# Substitutions in an antibody Fv against a bacterial metal-binding protein

## The starting design

The starting design was an antibody Fv modelled against a metal-binding protein from Pseudomonadota.

Target sequence: MKVTILSALFIGLATSSVWAATDATVVDVYKSPTCGCCEKWIDHLKANGFTVRSHNTNNVVEYKSRLGVPPGYGSCHTAEVGGYLVEGHVPAKEIKRLLKEHPRARGLAVPGMPMDSPGMEMGGHKGAYEVFLVNRDGSTRTYAKY

Starting design: VH: EVQLVESGGGLVQPGGSLRLSCAASEFTFSYYFMSWVRQAPGKGLEWVSVIYTVRQIYYADSVKGRFTISRDNSKNTLYLQMNSLRAEDTGVYYCARNDGNSLVYWGQGTLVTVSS VL: DIQMTQSPSSLSASVGDRVTITCQASQDISKWLNWYQQKPGKAPKLLIFDATSLHTGVPSRFSASGSGTDFTFTISSLQPEDIATYYCHQHYSYPRTFGQGTRLEIK

Computed backbone of the complex, before any changes:
């Protein structure tokens, strides 16, 4: 009878949904009020299970300095999640991987505003970009390629 | 207060070259994207170029292959190398600091005149 | 390339008048349009970003609306210091493009 199979599926679905949703951490995003593409990135995070607190500030650079964004690795917004720096249009997939692996690092960066990065899918342009791991000393290495 | 000061404009013959500089101060230059915009005498604004990173640079079609945007973060300076100059490149060249895709702070411009 | 067409090319109005300038994009650009003011002999200044948002320190008599292809910029009560050329600017696609400008004069 199908009733027994449906009970097992409901239990499995419930536990999976709860783990994915409730393990989402709060992402604090610091951005200029003038940054519309930052809002698109925030939407991307929300669609991928994150809770986001957005902070409009005229001094995003203070957060870049405090969180240790290396020179030349900056973007239009700076975020913090789980004690990690997240600079720029980082794919939610890579943030989830970061939080799971929990490396000794400052965090992740996508420098600039690469076309096709999350929140930058506009104008029909295509582009490749890299996600960098920022080491504690400020040096970087490739974390993912897109 | 953000300051942007362009220099390097002048009179040059067609086919010549100029290098424009934009000296930045009162902000952390390395964290910001920068743009060039020009304006021919009595005409409207024309977007020229933006630099996000050394690998993320865009140009107007009219200057592509002739102009090169670059920056030196240790000197807080933006550059525009202009080669193979044409009469239609004549105008005031503004540097601007981007806030995302908005051009929020502008210099006062430097005049480039291309004529025989 | 996305062409931006402003109307009118120039206008004269009296102090206290309501002034309206339009900008039409050759394709849908969503809300990715800014308005800039350029006073004679000066660098441009950002007034409105992302179609509707007033930049910090810009007087509330300035406003704007629209999305897609049709955008409107309004000065609710014209002041003498508003003598300028006004430009729309799309930042949806590369190359970035400005409208041809609207020159505003006081009668």
């Amino acid at each position: 009878m199908k009733v027994t199979i449906l009970s097992a599926l409901f239990i499995g679905l419930a536990t999976s949904s709860v783990w994915a949703a409730t393990d989402a951490t709060v992402v604090d995003v610091y951005k200029s009020p003038t940054c519309g593409c930052c809002e698109k990135w925030i939407d991307h995070l929300k669609a991928n299970g994150f809770t986001v607190r957005s902070h409009n500030t005229n001094n995003v650079v203070e957060y870049k300095s405090r969180l240790g964004v290396p020179p030349g690795y900056g973007s239009c917004h700076t975020a913090e999640v789980g004690g990690y720096l997240v600079e720029g249009h980082v794919p939610a997939k890579e943030i989830k991987r970061l939080l799971k692996e929990h490396p000794r690092a400052r965090g992740l960066a996508v420098p600039g505003m690469p076309m096709d990065s999350p929140g930058m899918e506009m104008g029909g342009h295509k582009g490749a970009y890299e996600v960098f791991l920022v080491n504690r000393d400020g040096s970087t290495r490739t974390y993912a390629k897109y | 207060e953000v300051q942007l000061v362009e220099s390097g404009g002048g009179l040059v013959q067609p086919g010549g070259s100029l290098r424009l500089s934009c000296a930045a101060s009162e902000f952390t230059f390395s964290y910001y994207f920068m743009s060039w915009v020009r304006q021919a005498p009595g005409k409207g604004l024309e977007w020229v170029s933006v630099i996000y990173t050394v690998r993320q640079i865009y140009y107007a079609d009219s200057v592509k292959g002739r102009f090169t945007i670059s920056r030196d973060n240790s000197k807080n300076t933006l550059y525009l190398q202009m080669n193979s100059l044409r009469a239609e490149d004549t105008g005031v060249y503004y540097c601007a600091r981007n806030d995302g895709n908005s051009l929020v702070y502008w210099g006062q411009g430097t005049l480039v005149t291309v004529s025989s | 390339d996305i062409q931006m067409t402003q109307s009118p090319s120039s206008l004269s109005a009296s102090v206290g008048d309501r002034v309206t300038i339009t900008c039409q994009a050759s394709q849908d650009i969503s809300k990715w349009l800014n308005w800039y003011q350029q006073k004679p002999g000066k660098a441009p200044k950002l007034l409105i970003f992302d179609a509707t948002s007033l930049h910090t320190g810009v007087p509330s008599r300035f406003s704007a609306s629209g999305s897609g292809t049709d955008f409107t910029f309004t000065i609710s009560s014209l002041q003498p210091e508003d003598i300028a050329t006004y430009y729309c600017h799309q930042h949806y696609s590369y190359p970035r493009t400005f409208g041809q400008g609207t020159r505003l004069e006081i009668k």

All structures were predicted, and every binding outcome was computed from them rather than measured. Heavy- and light-chain residues carry the prefixes H: and L:, target residues carry none, and numbering is sequential along each chain.

The Fv sat across several target loops and adjoining helices. CDR-H1 covered Val61, Lys64 and Val69, CDR-H2 followed Pro111 to Met115, and CDR-H3 reached Ser32 and Thr34. The light chain met Pro33 to Lys40 and the loop from Met122 to His125. Each trial was built on and compared with the best design so far, called the parent.

## CDR-H3 and the neighbouring loops

Trial 1 made H:Phe33Val + H:Asp99Gln. The phenylalanine had rested against Ser75, Gly112 and Met113, and the aspartate had hydrogen-bonded to Ser32 and Thr34. Here the pair was predicted to lower binding sharply. The Fv could not be placed reliably, so the cost of losing the ring could not be separated from that of losing the charge.

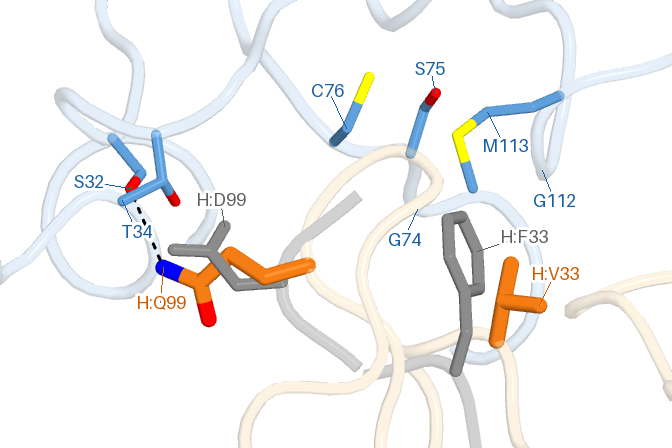
H:Phe33Val + H:Asp99Gln near Ser32, Thr34, Ser75 and Met113, with old side chains in gray, new ones in orange and target residues in blue. These views use one predicted model apiece and draw its polar contacts as dashes; a bond that most other predictions lack is treated as absent in the text.

Trial 2 made H:Gly100Pro, where the glycine had grazed Cys76 and Met113. After this substitution, the binder was expected to bind much more loosely. Proline contacted Cys35, Cys76 and Met113, but H:Phe33 left Ser75 and H:Tyr52 exchanged Met113 for Gly74 and Pro111. The rigid ring may have disturbed the seating of the surrounding loops.

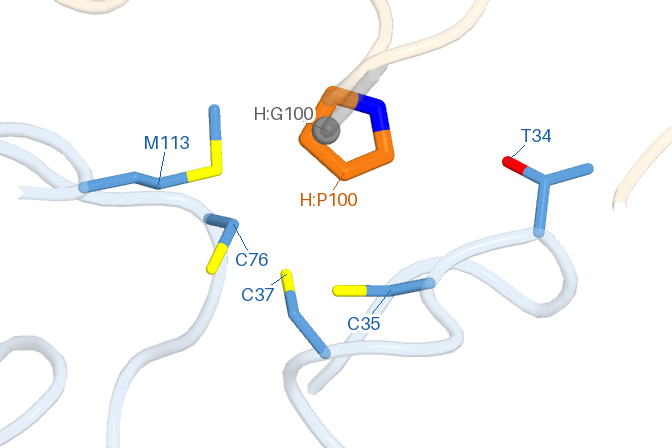
H:Gly100Pro beside Cys35, Cys76 and Met113.

Trial 3 made H:Asp99Glu + L:His55Leu + L:Tyr94Phe. The aspartate had bonded to Ser32 and Thr34, the histidine had brushed Thr34, and the tyrosine's backbone had bonded to His125. In predicted binding, the variant was superior to the parent and replaced it. Glutamate kept the Ser32 bond, leucine still brushed Thr34, and phenylalanine added contact with Met115 while retaining the backbone bond. A salt bridge from H:Arg55 to Glu130 disappeared. Nonpolar contact with Met115 may have helped, but no substitution was tested alone.

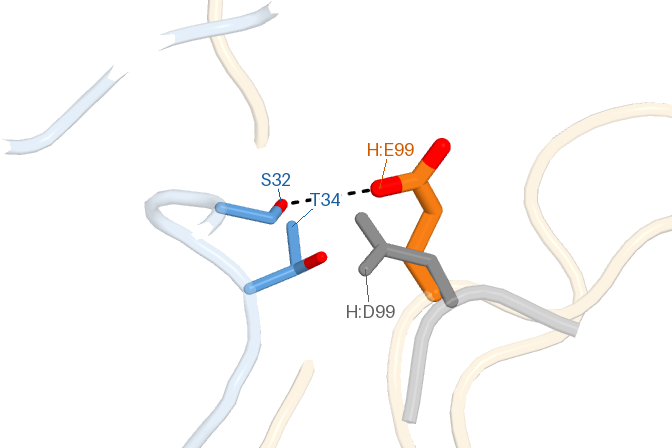
H:Asp99Glu beside Ser32 and Thr34.

Trial 4 made H:Gln56Asn + L:Ser93Tyr. The glutamine had touched Pro114 and hydrogen-bonded to the backbone of Pro111 and Met113, while the serine had lain against Gly123. Here the pair lowered predicted binding greatly. Asparagine held only the Met113 bond, probably because its amide has a shorter reach. Tyrosine met His125 instead of Gly123, and light-chain hydrogen bonds to Gly36 and Gly123 were lost, so either substitution could have been responsible.

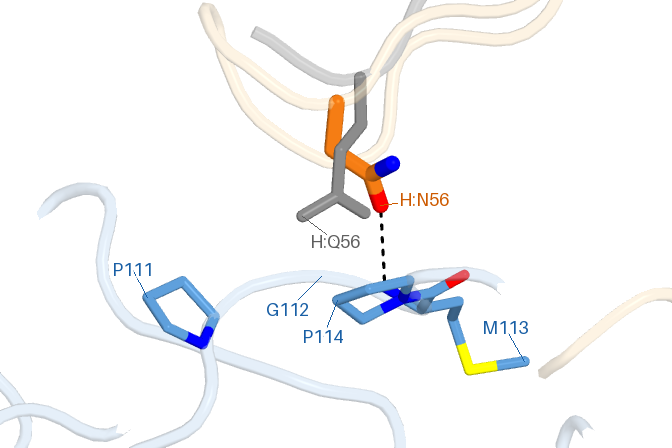
H:Gln56Asn beside the segment from Pro111 to Pro114.

## The cysteine and methionine patch

Trial 5 made H:Gly100Tyr, replacing a residue only lightly in contact with Cys35, Cys76 and Met113. Afterwards, the binder was predicted to bind more loosely. Tyrosine pressed against these residues and Cys37, but the hydrogen bonds from H:Glu99 to Ser32 and from L:Asp50 to Gly36 were lost. As with proline, added contact came with losses elsewhere, suggesting that this position needed the small size or backbone freedom of glycine.

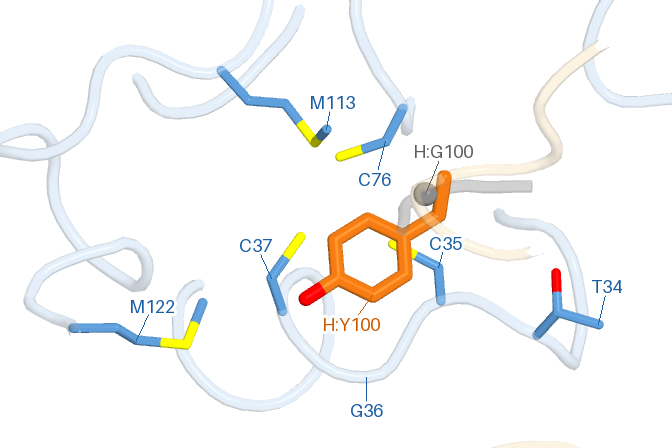
H:Gly100Tyr among Cys35, Cys37, Cys76 and Met113.

Trial 6 made H:Asn101Gly, where the asparagine had just reached Met113 and Met120. In modelled binding, the variant was far inferior to the parent. The new glycine made no lasting contact. The backbone of H:Gly100 gained bonds to Gly36 and Cys37, but H:Tyr31 left Val69 and H:Thr53 left Pro111. Consecutive glycines may have let the loop shift and unsettle the heavy chain.

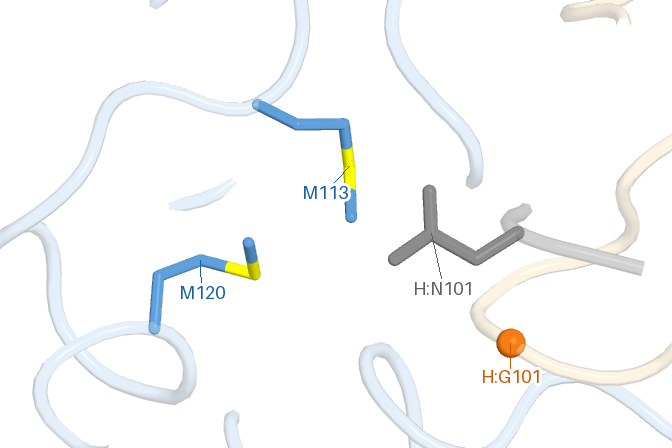
H:Asn101Gly near Met113 and Met120.

Trial 7 made H:Gly100Val + H:Asn101Tyr, at positions that had skimmed Cys35, Cys76, Met113 and Met120. Here the pair was computed to lower binding steeply. Valine contacted Cys35, Cys76 and Met113, and tyrosine contacted Cys37, Met113 and Met122, yet hydrogen bonds to Ser32, Gly36 and His125 vanished. The losses resembled those of H:Gly100Tyr, which pointed to valine without clearing the tyrosine.

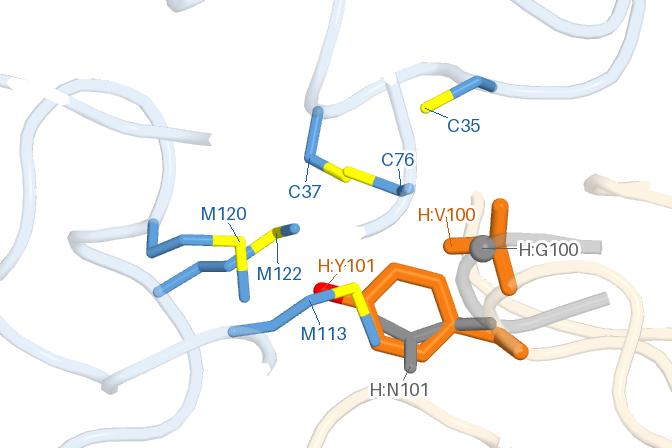
H:Gly100Val + H:Asn101Tyr among Cys35, Cys37, Cys76, Met113 and Met122.

Trial 8 made H:Asn101Leu, again replacing the amide that lay loosely by Met113 and Met120. After this substitution, the binder was expected to bind tighter, and it became the parent. Leucine settled against Cys37, Met113 and Met122 with no contacts lost elsewhere. These sulfur-containing side chains are largely nonpolar, so a medium-sized hydrocarbon probably suited them better than an amide.

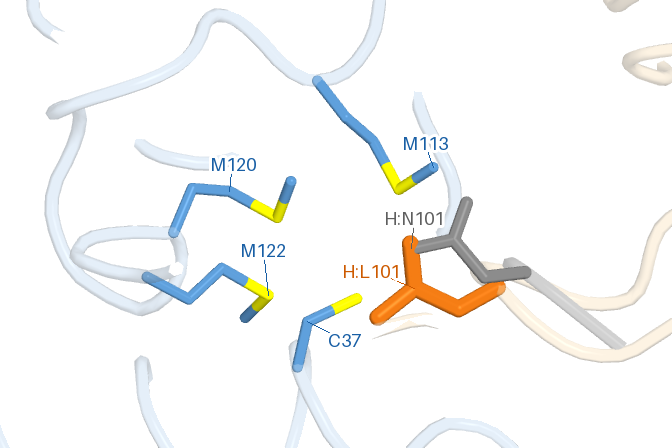
H:Asn101Leu beside Cys37, Met113, Met120 and Met122.

## The surrounding aromatic residues

Trial 9 made H:Thr53Val + L:Tyr92Phe. The threonine had touched Pro111. The tyrosine had covered Met122 and Gly123, bonding to the Gly123 backbone through both its backbone and its side chain. In predicted binding, the variant was inferior to the parent. Valine met Gly72 instead of Pro111, and phenylalanine kept everything except the side-chain bond. Each substitution removed a hydroxyl, and either removal may have mattered.

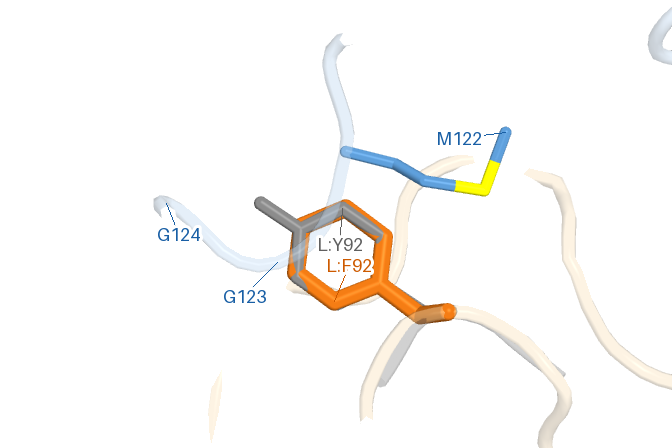
L:Tyr92Phe beside Met122, Gly123 and Gly124.

Trial 10 made H:Tyr31Phe + H:Tyr32Phe + H:Tyr58Glu. H:Tyr31 had covered Val61, Lys64 and Val69 and bonded to the Val69 backbone, H:Tyr32 had touched Val61, and H:Tyr58 had rested on Met115. Here the substitutions lowered modelled binding markedly. Both phenylalanines kept their packing, without the Val69 bond. Glutamate hardly reached Met115, and neighbouring H:Gln56 lost contact with Gly112 and Pro114. Putting a charge in place of a ring beside methionine was a plausible cause, though not an isolated one.

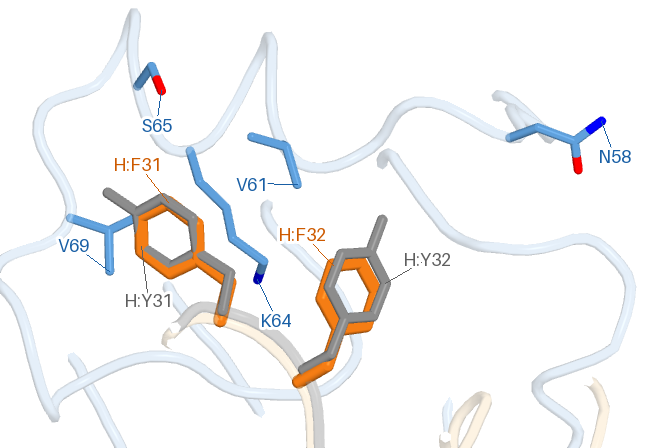
H:Tyr31Phe + H:Tyr32Phe near Val61, Lys64 and Val69.

Trial 11 made H:Tyr52Lys + L:Asp50Asn. The tyrosine had lain against Met113, and the aspartate had bonded to the Gly36 backbone. After these substitutions, the binder was predicted to bind far more loosely. No dependable arrangement of the complex emerged. A charge beside Met113 or the loss of the carboxylate could have been harmful, but there were no contacts to decide between them.

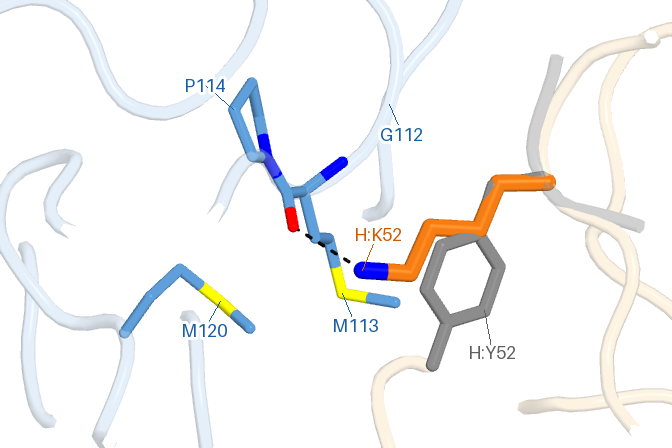
H:Tyr52Lys near Gly112, Met113, Pro114 and Met120.

Trial 12 made H:Tyr52Trp + L:Trp32Phe. The tyrosine had contacted Met113, and the tryptophan had spanned Gly36, Lys40 and Met122. In computed binding, the variant was far inferior to the parent. H:Trp52 added Met120, but L:Phe32 no longer reached Gly36, and L:Tyr92 lost its backbone-to-backbone bond with Gly123. Ring size apparently mattered at one or both positions.

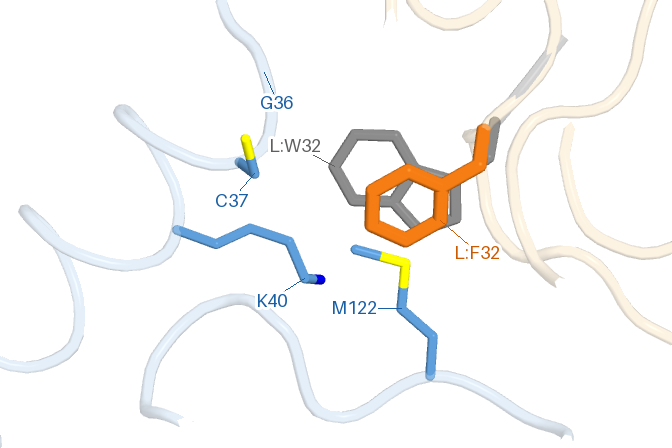
L:Trp32Phe beside Gly36, Lys40 and Met122.

Trial 13 made H:Tyr31Phe + H:Asn98Leu. The tyrosine had covered Val61, Lys64 and Val69 and bonded to the Val69 backbone, whereas the asparagine had no stable target contact. Here the pair raised predicted binding and was carried forward. Phenylalanine kept the packing without the bond, leucine lightly touched Met113, and L:Phe49 left Pro33. The contacts did not clearly explain the gain, although leucine may have supported the nonpolar centre. The hydroxyl of H:Tyr31 was dispensable in this setting, so suspicion in trial 10 fell more on the other substitutions.

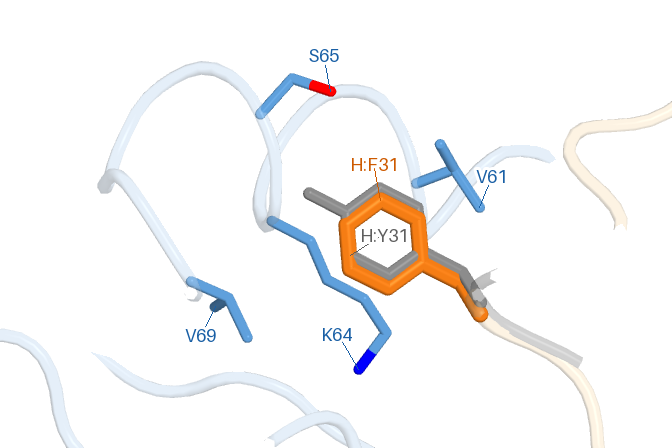
H:Tyr31Phe against Val61, Lys64 and Val69.

## The interface centre and the light-chain edge

Trial 14 made H:Leu101Met + L:Leu55Ala. The heavy-chain leucine had contacted Cys37, Met113, Met120 and Met122, and the light-chain leucine had grazed Thr34. Afterwards, the binder was expected to bind about as before, and the parent was retained. Methionine kept all but Met120, while alanine fell out of contact. The patch appeared to accept another nonpolar side chain of similar size, and the light touch on Thr34 probably contributed little.

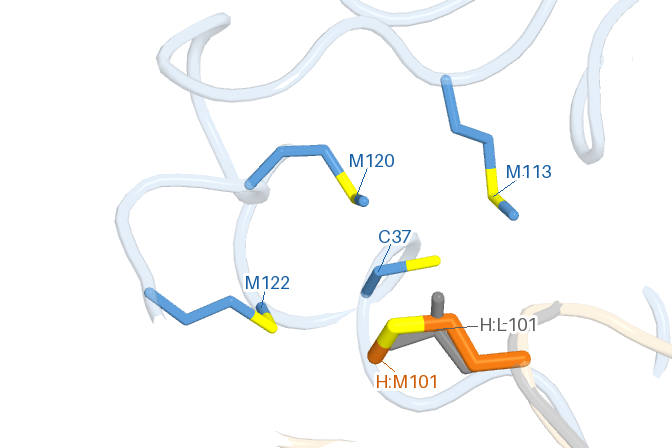
H:Leu101Met among Cys37, Met113, Met120 and Met122.

Trial 15 made H:Phe31Asn + H:Phe33Trp + L:Leu55Ile. H:Phe31 had covered Val61, Lys64 and Val69, H:Phe33 had met Ser75, Gly112 and Met113, and the leucine had brushed Thr34. In predicted binding, the variant was far inferior to the parent. The placement of the Fv became uncertain, as in trial 1, which also replaced H:Phe33. That site may fit phenylalanine closely, although losing the H:Phe31 ring could also explain the result.

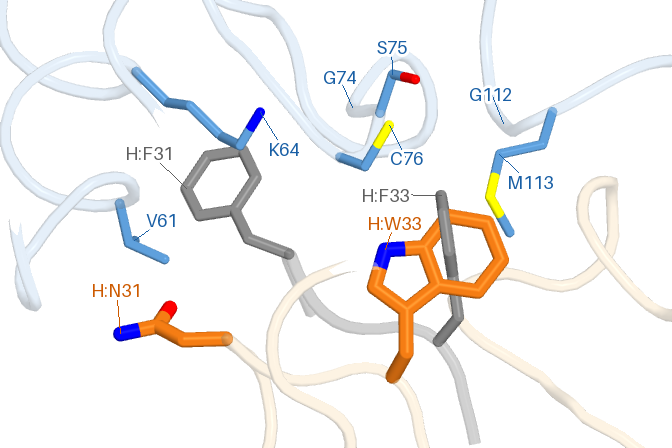
H:Phe33Trp + H:Phe31Asn near Val61, Lys64, Ser75, Gly112 and Met113.

Trial 16 made L:Phe49Leu + L:Leu55Glu. The framework phenylalanine had rested on Thr34, which the leucine had only skimmed. Here the pair was predicted to lower binding. Both new residues kept similar contacts, and L:Ser93 gained a hydrogen bond to His125, so the contacts did not account for the decline.

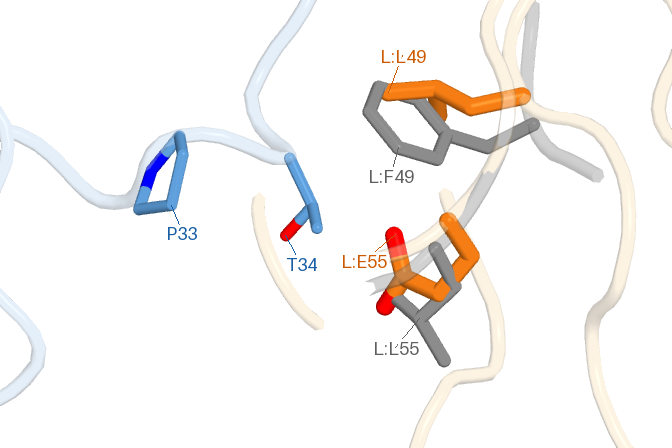
L:Phe49Leu + L:Leu55Glu beside Pro33 and Thr34.

## What the predictions favored

The best design came from trial 13 and carried H:Tyr31Phe + H:Asn98Leu + H:Asp99Glu + H:Asn101Leu + L:His55Leu + L:Tyr94Phe. It was predicted to bind far better than the starting design, and its interface was modelled with confidence.

Best design: VH: EVQLVESGGGLVQPGGSLRLSCAASEFTFSFYFMSWVRQAPGKGLEWVSVIYTVRQIYYADSVKGRFTISRDNSKNTLYLQMNSLRAEDTGVYYCARLEGLSLVYWGQGTLVTVSS VL: DIQMTQSPSSLSASVGDRVTITCQASQDISKWLNWYQQKPGKAPKLLIFDATSLLTGVPSRFSASGSGTDFTFTISSLQPEDIATYYCHQHYSFPRTFGQGTRLEIK

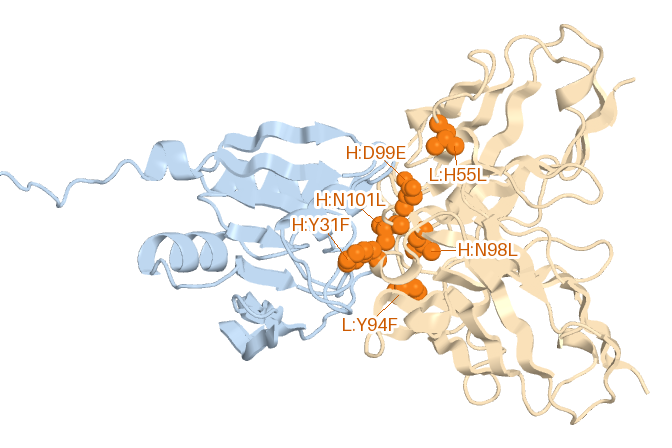
The whole final complex, with the target in pale blue, the binder in pale orange and side chains that differ from the start as orange spheres.

The predictions favored a medium-sized nonpolar side chain, leucine or methionine, at H:101 against Cys37, Met113 and Met122, with glycine beside it at H:100. These preferences had the firmest support, since both positions were also changed singly.

Evidence from combined substitutions favored aromatic cover around that centre: H:Phe31 on Val61 and Val69, H:Phe33 and H:Tyr52 on Met113, H:Tyr58 and L:Phe94 on Met115, L:Trp32 on Gly36 and Met122, and L:Phe49 on Thr34. It also favored keeping the hydrogen bonds from H:Gln56 to Pro111 and Met113, from H:Glu99 to Ser32, from L:Asp50 to Gly36 and from L:Tyr92 to Gly123.

The changes to avoid were a side chain at H:100, glycine at H:101 and, less certainly, charges beside the methionines or resized rings at H:33, H:52 and L:32. Added contact was generally not favored when it displaced these surrounding interactions.